# Shaping a nanobody against a swallowtail protein

A glycine in a surface loop offers a binder little but bare backbone. One lies in this site on UPF0587 protein GA18326 from Papilio xuthus, near strands bearing lysines and an isoleucine. All structures and outcomes here come from computation: plausible, but untested by experiment.

Target sequence: MVKIALQIKATLECVEKLYTNHPYYQWFLKLKCGSCGEVSEKFHDLTEAEKVPQKHNRSETNLLIKCKLCSRENSMDVIEGSNGVFTSNDVNKFKTIVIFDCRGVEPVDFEPKSGWIAEAEDDGKYI

Starting nanobody: QVQLVESGGGLVQPGRSLRLSCAASGYDDPPYLMAWYRQAPGKQRELVASILIDGSTNYADSVKGRFTISRDNGKNTVYLQMNSLKPEDTAVYYCNVGGDDYWGQGTQVTVSS

Numbering is sequential along each chain, not by an antibody scheme. Every replacement is in the binder, and each mutant is compared with the template, the best design so far.

## Leu52 to Asn

Leu52 in CDR2 rests against target Thr96. What does a polar side chain of similar size do here?

Prediction: The modelled interaction gets weaker, and no reliable pose emerges. Leucine's nonpolar contact probably matters.

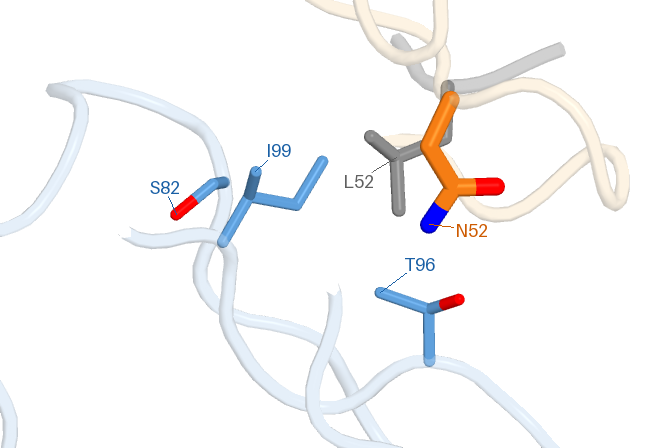
Leu52 to Asn, with the old side chain gray, the new one orange, and target Ser82, Thr96 and Ile99 blue. Throughout, dashed lines are the polar contacts of just the one model drawn; some don't hold up in repeat predictions, and the text doesn't count them.

## Ser56 to Tyr, Asn58 to Tyr

In CDR2, Ser56 hydrogen-bonds to target Lys95, and Asn58 to target Asn83 and the backbone of Gly81 and Asn83. How do two tyrosines compare?

Prediction: Predicted affinity decreases sharply, leaving the pose uncertain. Either ring could disrupt these short polar links.

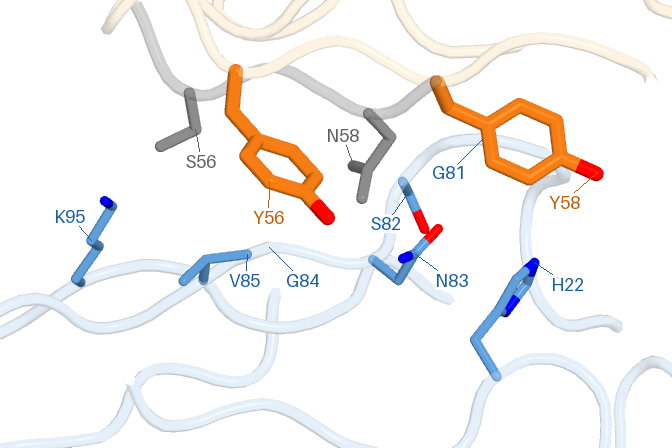
Ser56 to Tyr and Asn58 to Tyr, with target Gly81, Asn83 and Lys95.

## Tyr32 to Glu

Tyr32 in CDR1 hydrogen-bonds to target Thr96 and lies against Thr96 and Ile99. What follows from trading its ring for an acid?

Prediction: The modelled interaction gets stronger, making this the template. Glu32 keeps the hydrogen bond and the Ile99 contact, while binder Gly98 gains a backbone hydrogen bond to target Lys3. A slimmer side chain may let the binder settle better.

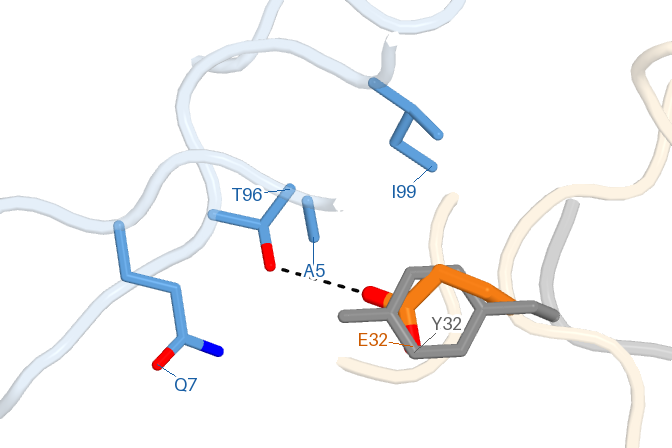
Tyr32 to Glu, with target Thr96 and Ile99.

## Asp54 to Lys, Ser56 to Tyr

Both CDR2 residues meet target Lys95, Asp54 by packing and Ser56 by a hydrogen bond. What do a reversed charge and a ring bring?

Prediction: A much weaker modelled interaction, without a dependable pose. Repulsion between lysines or tyrosine's bulk could be responsible.

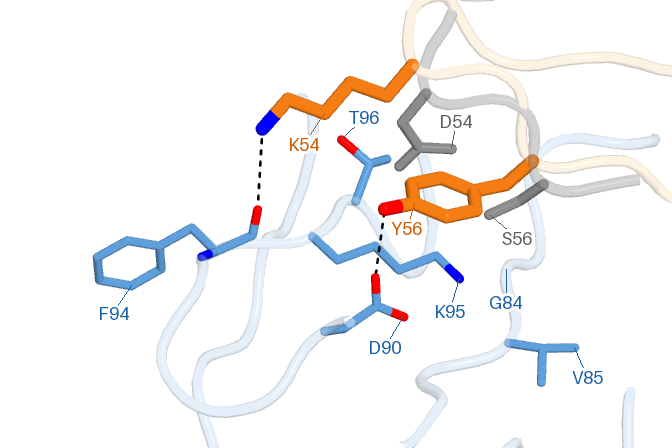
Asp54 to Lys and Ser56 to Tyr, with target Lys95 and Thr96.

## Leu52 to Asn, Asn58 to Phe

Leu52 touches target Thr96, and Asn58 hydrogen-bonds to the target loop. What if the polar and nonpolar characters trade places?

Prediction: There is a large decrease in predicted affinity, and placement is uncertain. Phenylalanine cannot make asparagine's side-chain hydrogen bonds, probably compounding the loss of leucine.

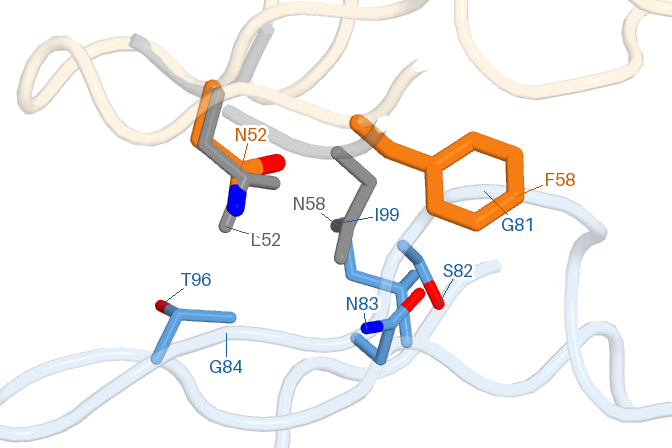
Leu52 to Asn and Asn58 to Phe, with target Gly81, Asn83 and Thr96.

## Glu32 to Asn, Gly98 to Glu

Glu32 contacts target Thr96 and Ile99, while Gly98 in CDR3 bonds to target Lys3 through its backbone. What does relocating the acid do?

Prediction: Predicted affinity increases, and both replacements enter the template. Asn32 keeps only the Ile99 contact, and Glu98 packs against Lys3 in place of the backbone bond. Opposite charges may help, though no salt bridge appears and neither replacement is isolated.

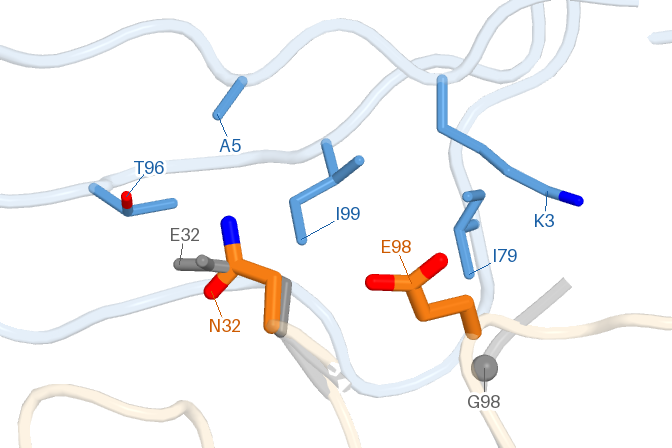
Glu32 to Asn and Gly98 to Glu, with target Lys3, Thr96 and Ile99.

## Asn32 to Ala, Leu52 to Tyr

Asn32 and Leu52 both touch target Ile99, and Leu52 also meets Thr96. What if one shrinks while the other grows?

Prediction: The modelled interaction weakens. Tyr52 keeps leucine's contacts and adds packing and a backbone hydrogen bond at target Ser82, but Ala32 only grazes Ile99. Binder Asp54 and Ser56 also lose target Lys95. The losses seem to outweigh the gains.

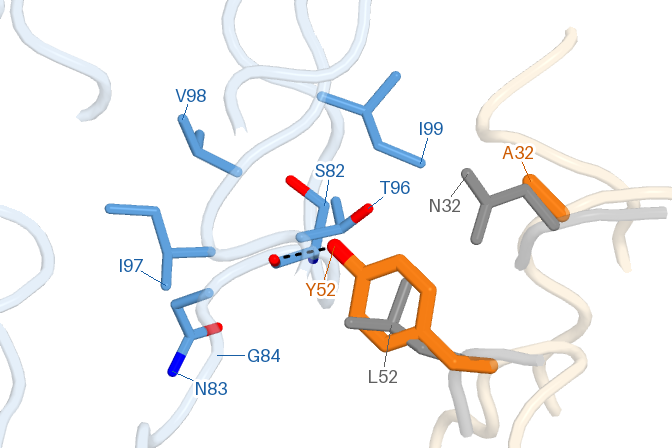
Asn32 to Ala and Leu52 to Tyr, with target Ser82, Thr96 and Ile99.

## Leu52 to Asn, Asp54 to Ile

Leu52 covers target Thr96 and Ile99, and Asp54 leans on target Lys95. How does shifting the hydrophobic side chain along CDR2 fare?

Prediction: Predicted affinity falls steeply, with no trustworthy pose. Ile54 apparently cannot stand in for Leu52.

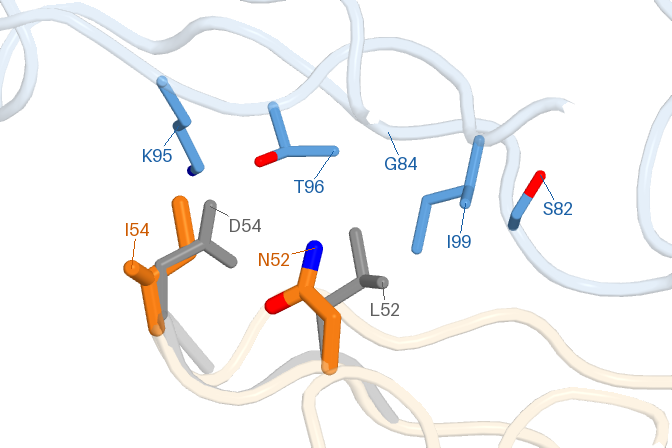
Leu52 to Asn and Asp54 to Ile, laid onto the template's pose, with target Lys95, Thr96 and Ile99.

## Leu52 to Asn, Asn58 to Gln

Leu52 meets target Thr96 and Ile99, while Asn58 bonds to target Gly81 and Asn83. What happens with amides at both positions?

Prediction: The modelled interaction becomes far weaker and the pose unreliable. Glutamine may be too long for asparagine's bonds, but losing leucine confounds that reading.

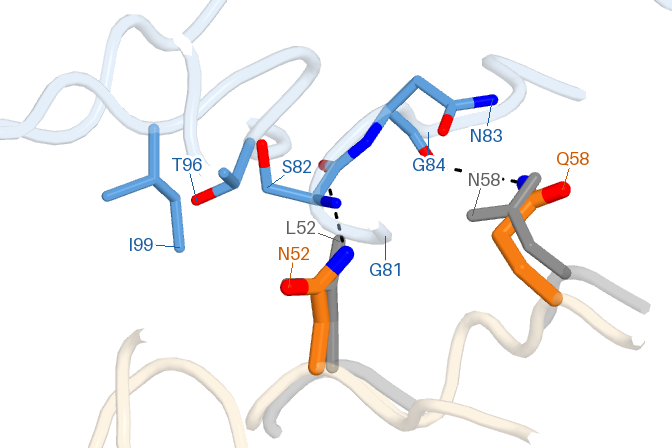
Leu52 to Asn and Asn58 to Gln, with target Gly81, Asn83, Thr96 and Ile99.

## Leu52 to Asp

What does a charge do where Leu52 lies against target Thr96 and Ile99?

Prediction: Predicted affinity decreases greatly, and no convincing pose is found. Burying a carboxylate against isoleucine would likely cost hydration with little return.

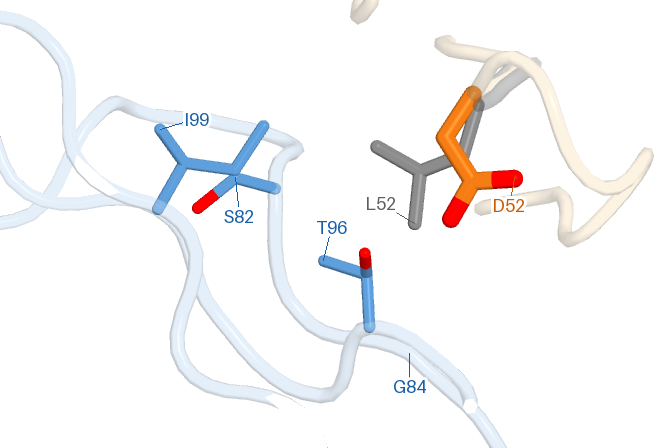
Leu52 to Asp, laid onto the template's pose, with target Thr96 and Ile99.

## Ser50 to His, Glu98 to Trp

Ser50 in CDR2 touches target Gly81 and hydrogen-bonds to its backbone, while Glu98 rests on target Lys3. How do rings fare here?

Prediction: The mutant's modelled interaction is much weaker, its placement unresolved. Histidine may crowd the glycine, and tryptophan removes a charge complementary to Lys3.

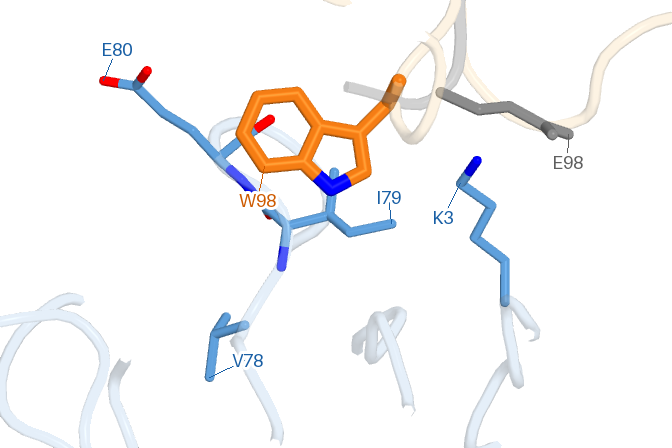
Glu98 to Trp, laid onto the template's pose, with target Lys3 and Ile79.

## Asp100 to Tyr

Asp100 in CDR3 forms a salt bridge with target Lys3. What does an aromatic side chain offer instead?

Prediction: The modelled interaction gets weaker. Tyr100 lies against target Met1 and Lys3, but that packing seems worth less than the charge pair.

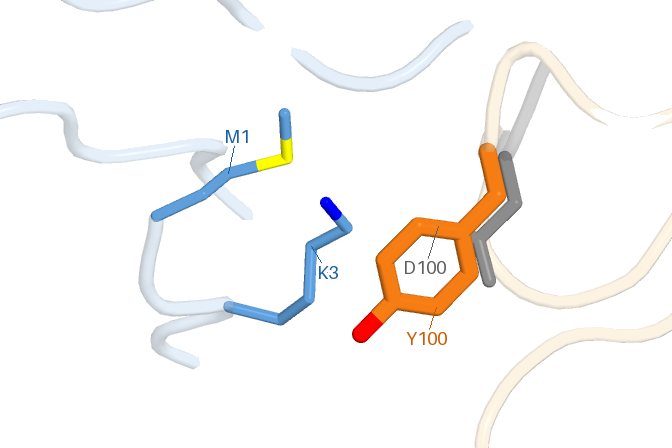
Asp100 to Tyr, with target Met1 and Lys3.

## Glu98 to Ser

Glu98 packs against target Lys3. What changes with a small, neutral side chain?

Prediction: Predicted affinity decreases. Ser98 still touches Lys3, so contacts alone do not explain it; glutamate's charge or length may count.

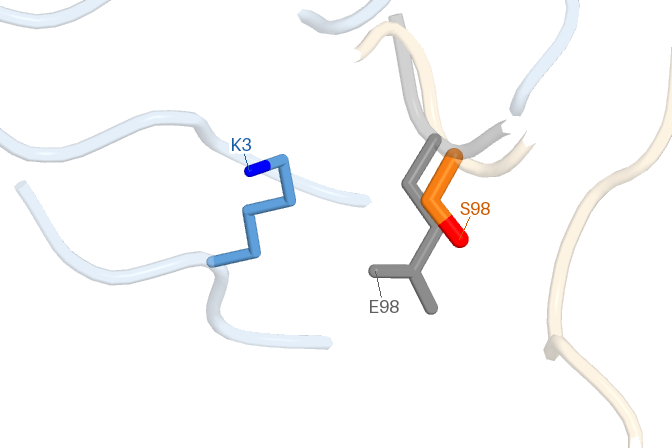
Glu98 to Ser, with target Lys3.

## Asn32 to Phe, Glu98 to Phe

Asn32 touches target Ile99, and Glu98 target Lys3. How do two hydrophobic rings compare?

Prediction: The modelled interaction weakens greatly. Phe98 still meets Lys3, but Phe32 finds no lasting contact, and binder framework Tyr37 stops packing on target Glu80. Poor fit or lost charge could be responsible.

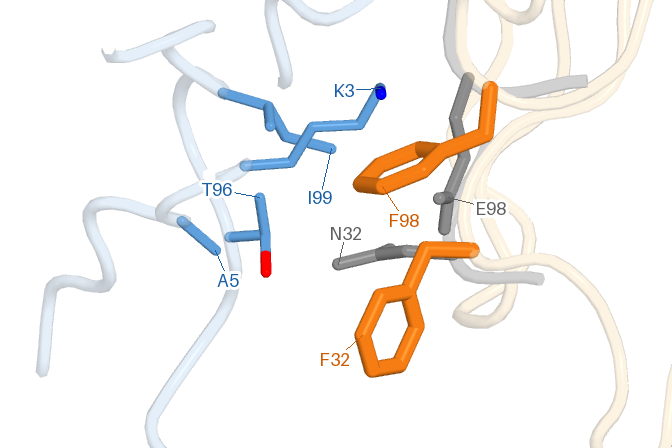
Asn32 to Phe and Glu98 to Phe, with target Lys3 and Ile99.

## Asn32 to Met, Leu33 to Ile

In CDR1, Asn32 touches target Ile99, and Leu33 target Gly81 and Ser82. What do a flexible nonpolar chain and a shifted branch do?

Prediction: Predicted affinity increases, and this mutant becomes the template. Met32 reaches target Lys3 as well as Ile99, while Ile33 adds target Ile79 and Ile99. Their combined packing probably outweighs the drawbacks: binder Asp54 and Ser56 lose their hold on target Lys95, and binder Asp100 nears the like-charged target Asp101.

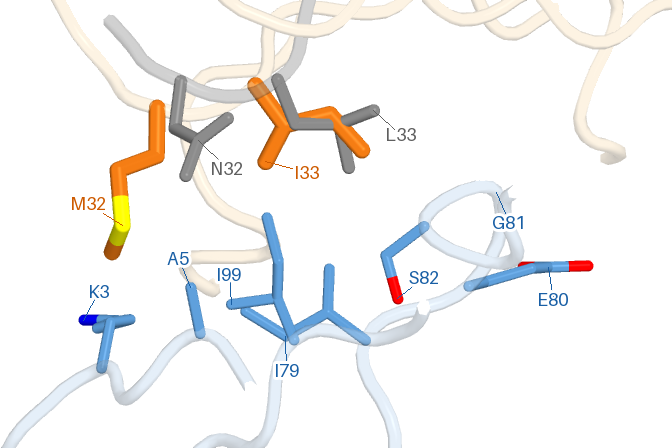
Asn32 to Met and Leu33 to Ile, with target Lys3, Ile79, Gly81, Ser82 and Ile99.

## Gly99 to Ile

Gly99 in CDR3 just brushes target Ile79. What comes of giving it a hydrophobic side chain?

Prediction: A large drop in predicted affinity. The new isoleucine makes no consistent target contact, and CDR3 may need glycine's backbone freedom.

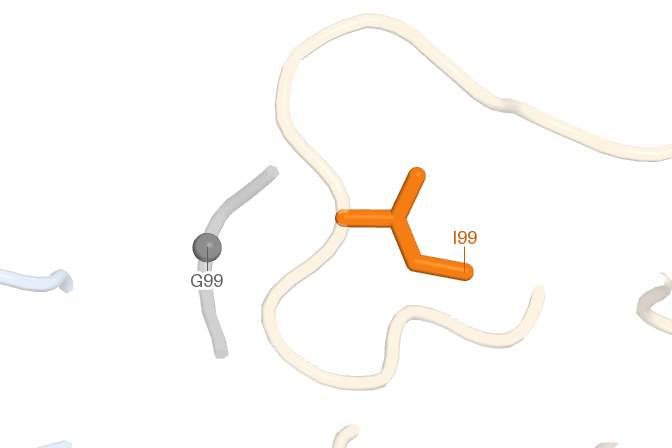
Gly99 to Ile, with the old binder laid onto the new pose and no target residue close enough to draw.

## Ser56 to Lys

Ser56 now only skims target Lys95. What does a long, positive side chain do?

Prediction: The modelled interaction gets weaker. Lys56 forms a salt bridge with target Asp90, but binder Ile33 loses target Ile79, Leu52 loses target Ile99, and Asn58 loses a hydrogen bond to target Asn83. The new pairing may pull the binder out of position.

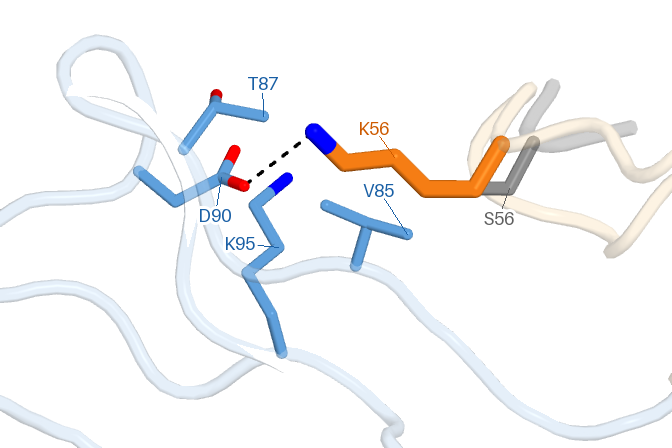
Ser56 to Lys, with target Asp90 and Lys95.

## Asn58 to Phe, Asp100 to Gly

Asn58 bonds to target Gly81 and Asn83, while Asp100 pairs with target Lys3 but sits near target Asp101. What is the balance when both are replaced?

Prediction: Predicted affinity decreases markedly. Phe58 scarcely reaches target His22 and Gly81, and Gly100 has no stable contact. Losing hydrogen bonds and the salt bridge probably exceeds any relief from repulsion.

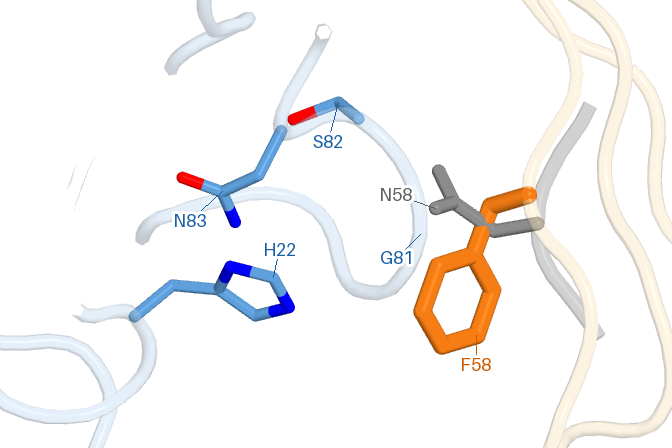
Asn58 to Phe, with target His22, Gly81 and Asn83.

## The resulting design

The best design carries Tyr32 to Met, Leu33 to Ile and Gly98 to Glu. Its predicted affinity is far above the starting nanobody's, and its interface is modelled with confidence.

Final sequence: QVQLVESGGGLVQPGRSLRLSCAASGYDDPPMIMAWYRQAPGKQRELVASILIDGSTNYADSVKGRFTISRDNGKNTVYLQMNSLKPEDTAVYYCNVEGDDYWGQGTQVTVSS

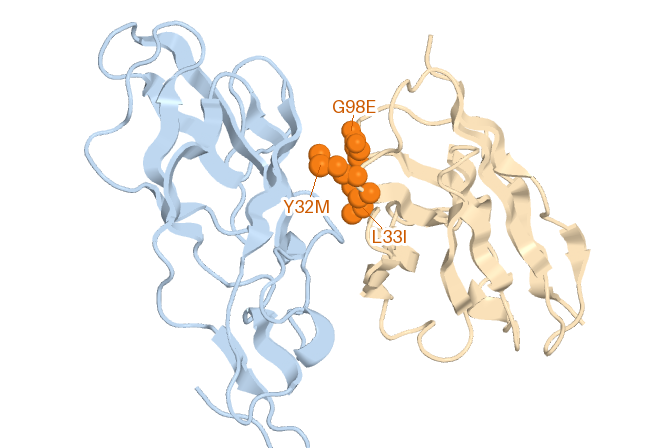
The final complex, target pale blue and binder pale orange, with side chains that differ from the start as orange spheres.

## What this target wants

The predictions favor nonpolar, nonaromatic packing around target Ile99, from binder Met32, Ile33 and Leu52. At the target loop, they favor compact hydrogen-bonding side chains, binder Ser50 and Asn58, although these were only replaced alongside other residues. Binder Tyr37 and Leu47, never varied, meet target Glu80. Near target Lys3, the preference is for acids at binder positions 98 and 100, with glycine between them.

They disfavor Asn or Asp at binder position 52, removal of either CDR3 acid, and a peripheral salt bridge gained at the expense of central contacts. Added aromatic bulk also looks best avoided: every mutant introducing a ring has lower predicted affinity than its template.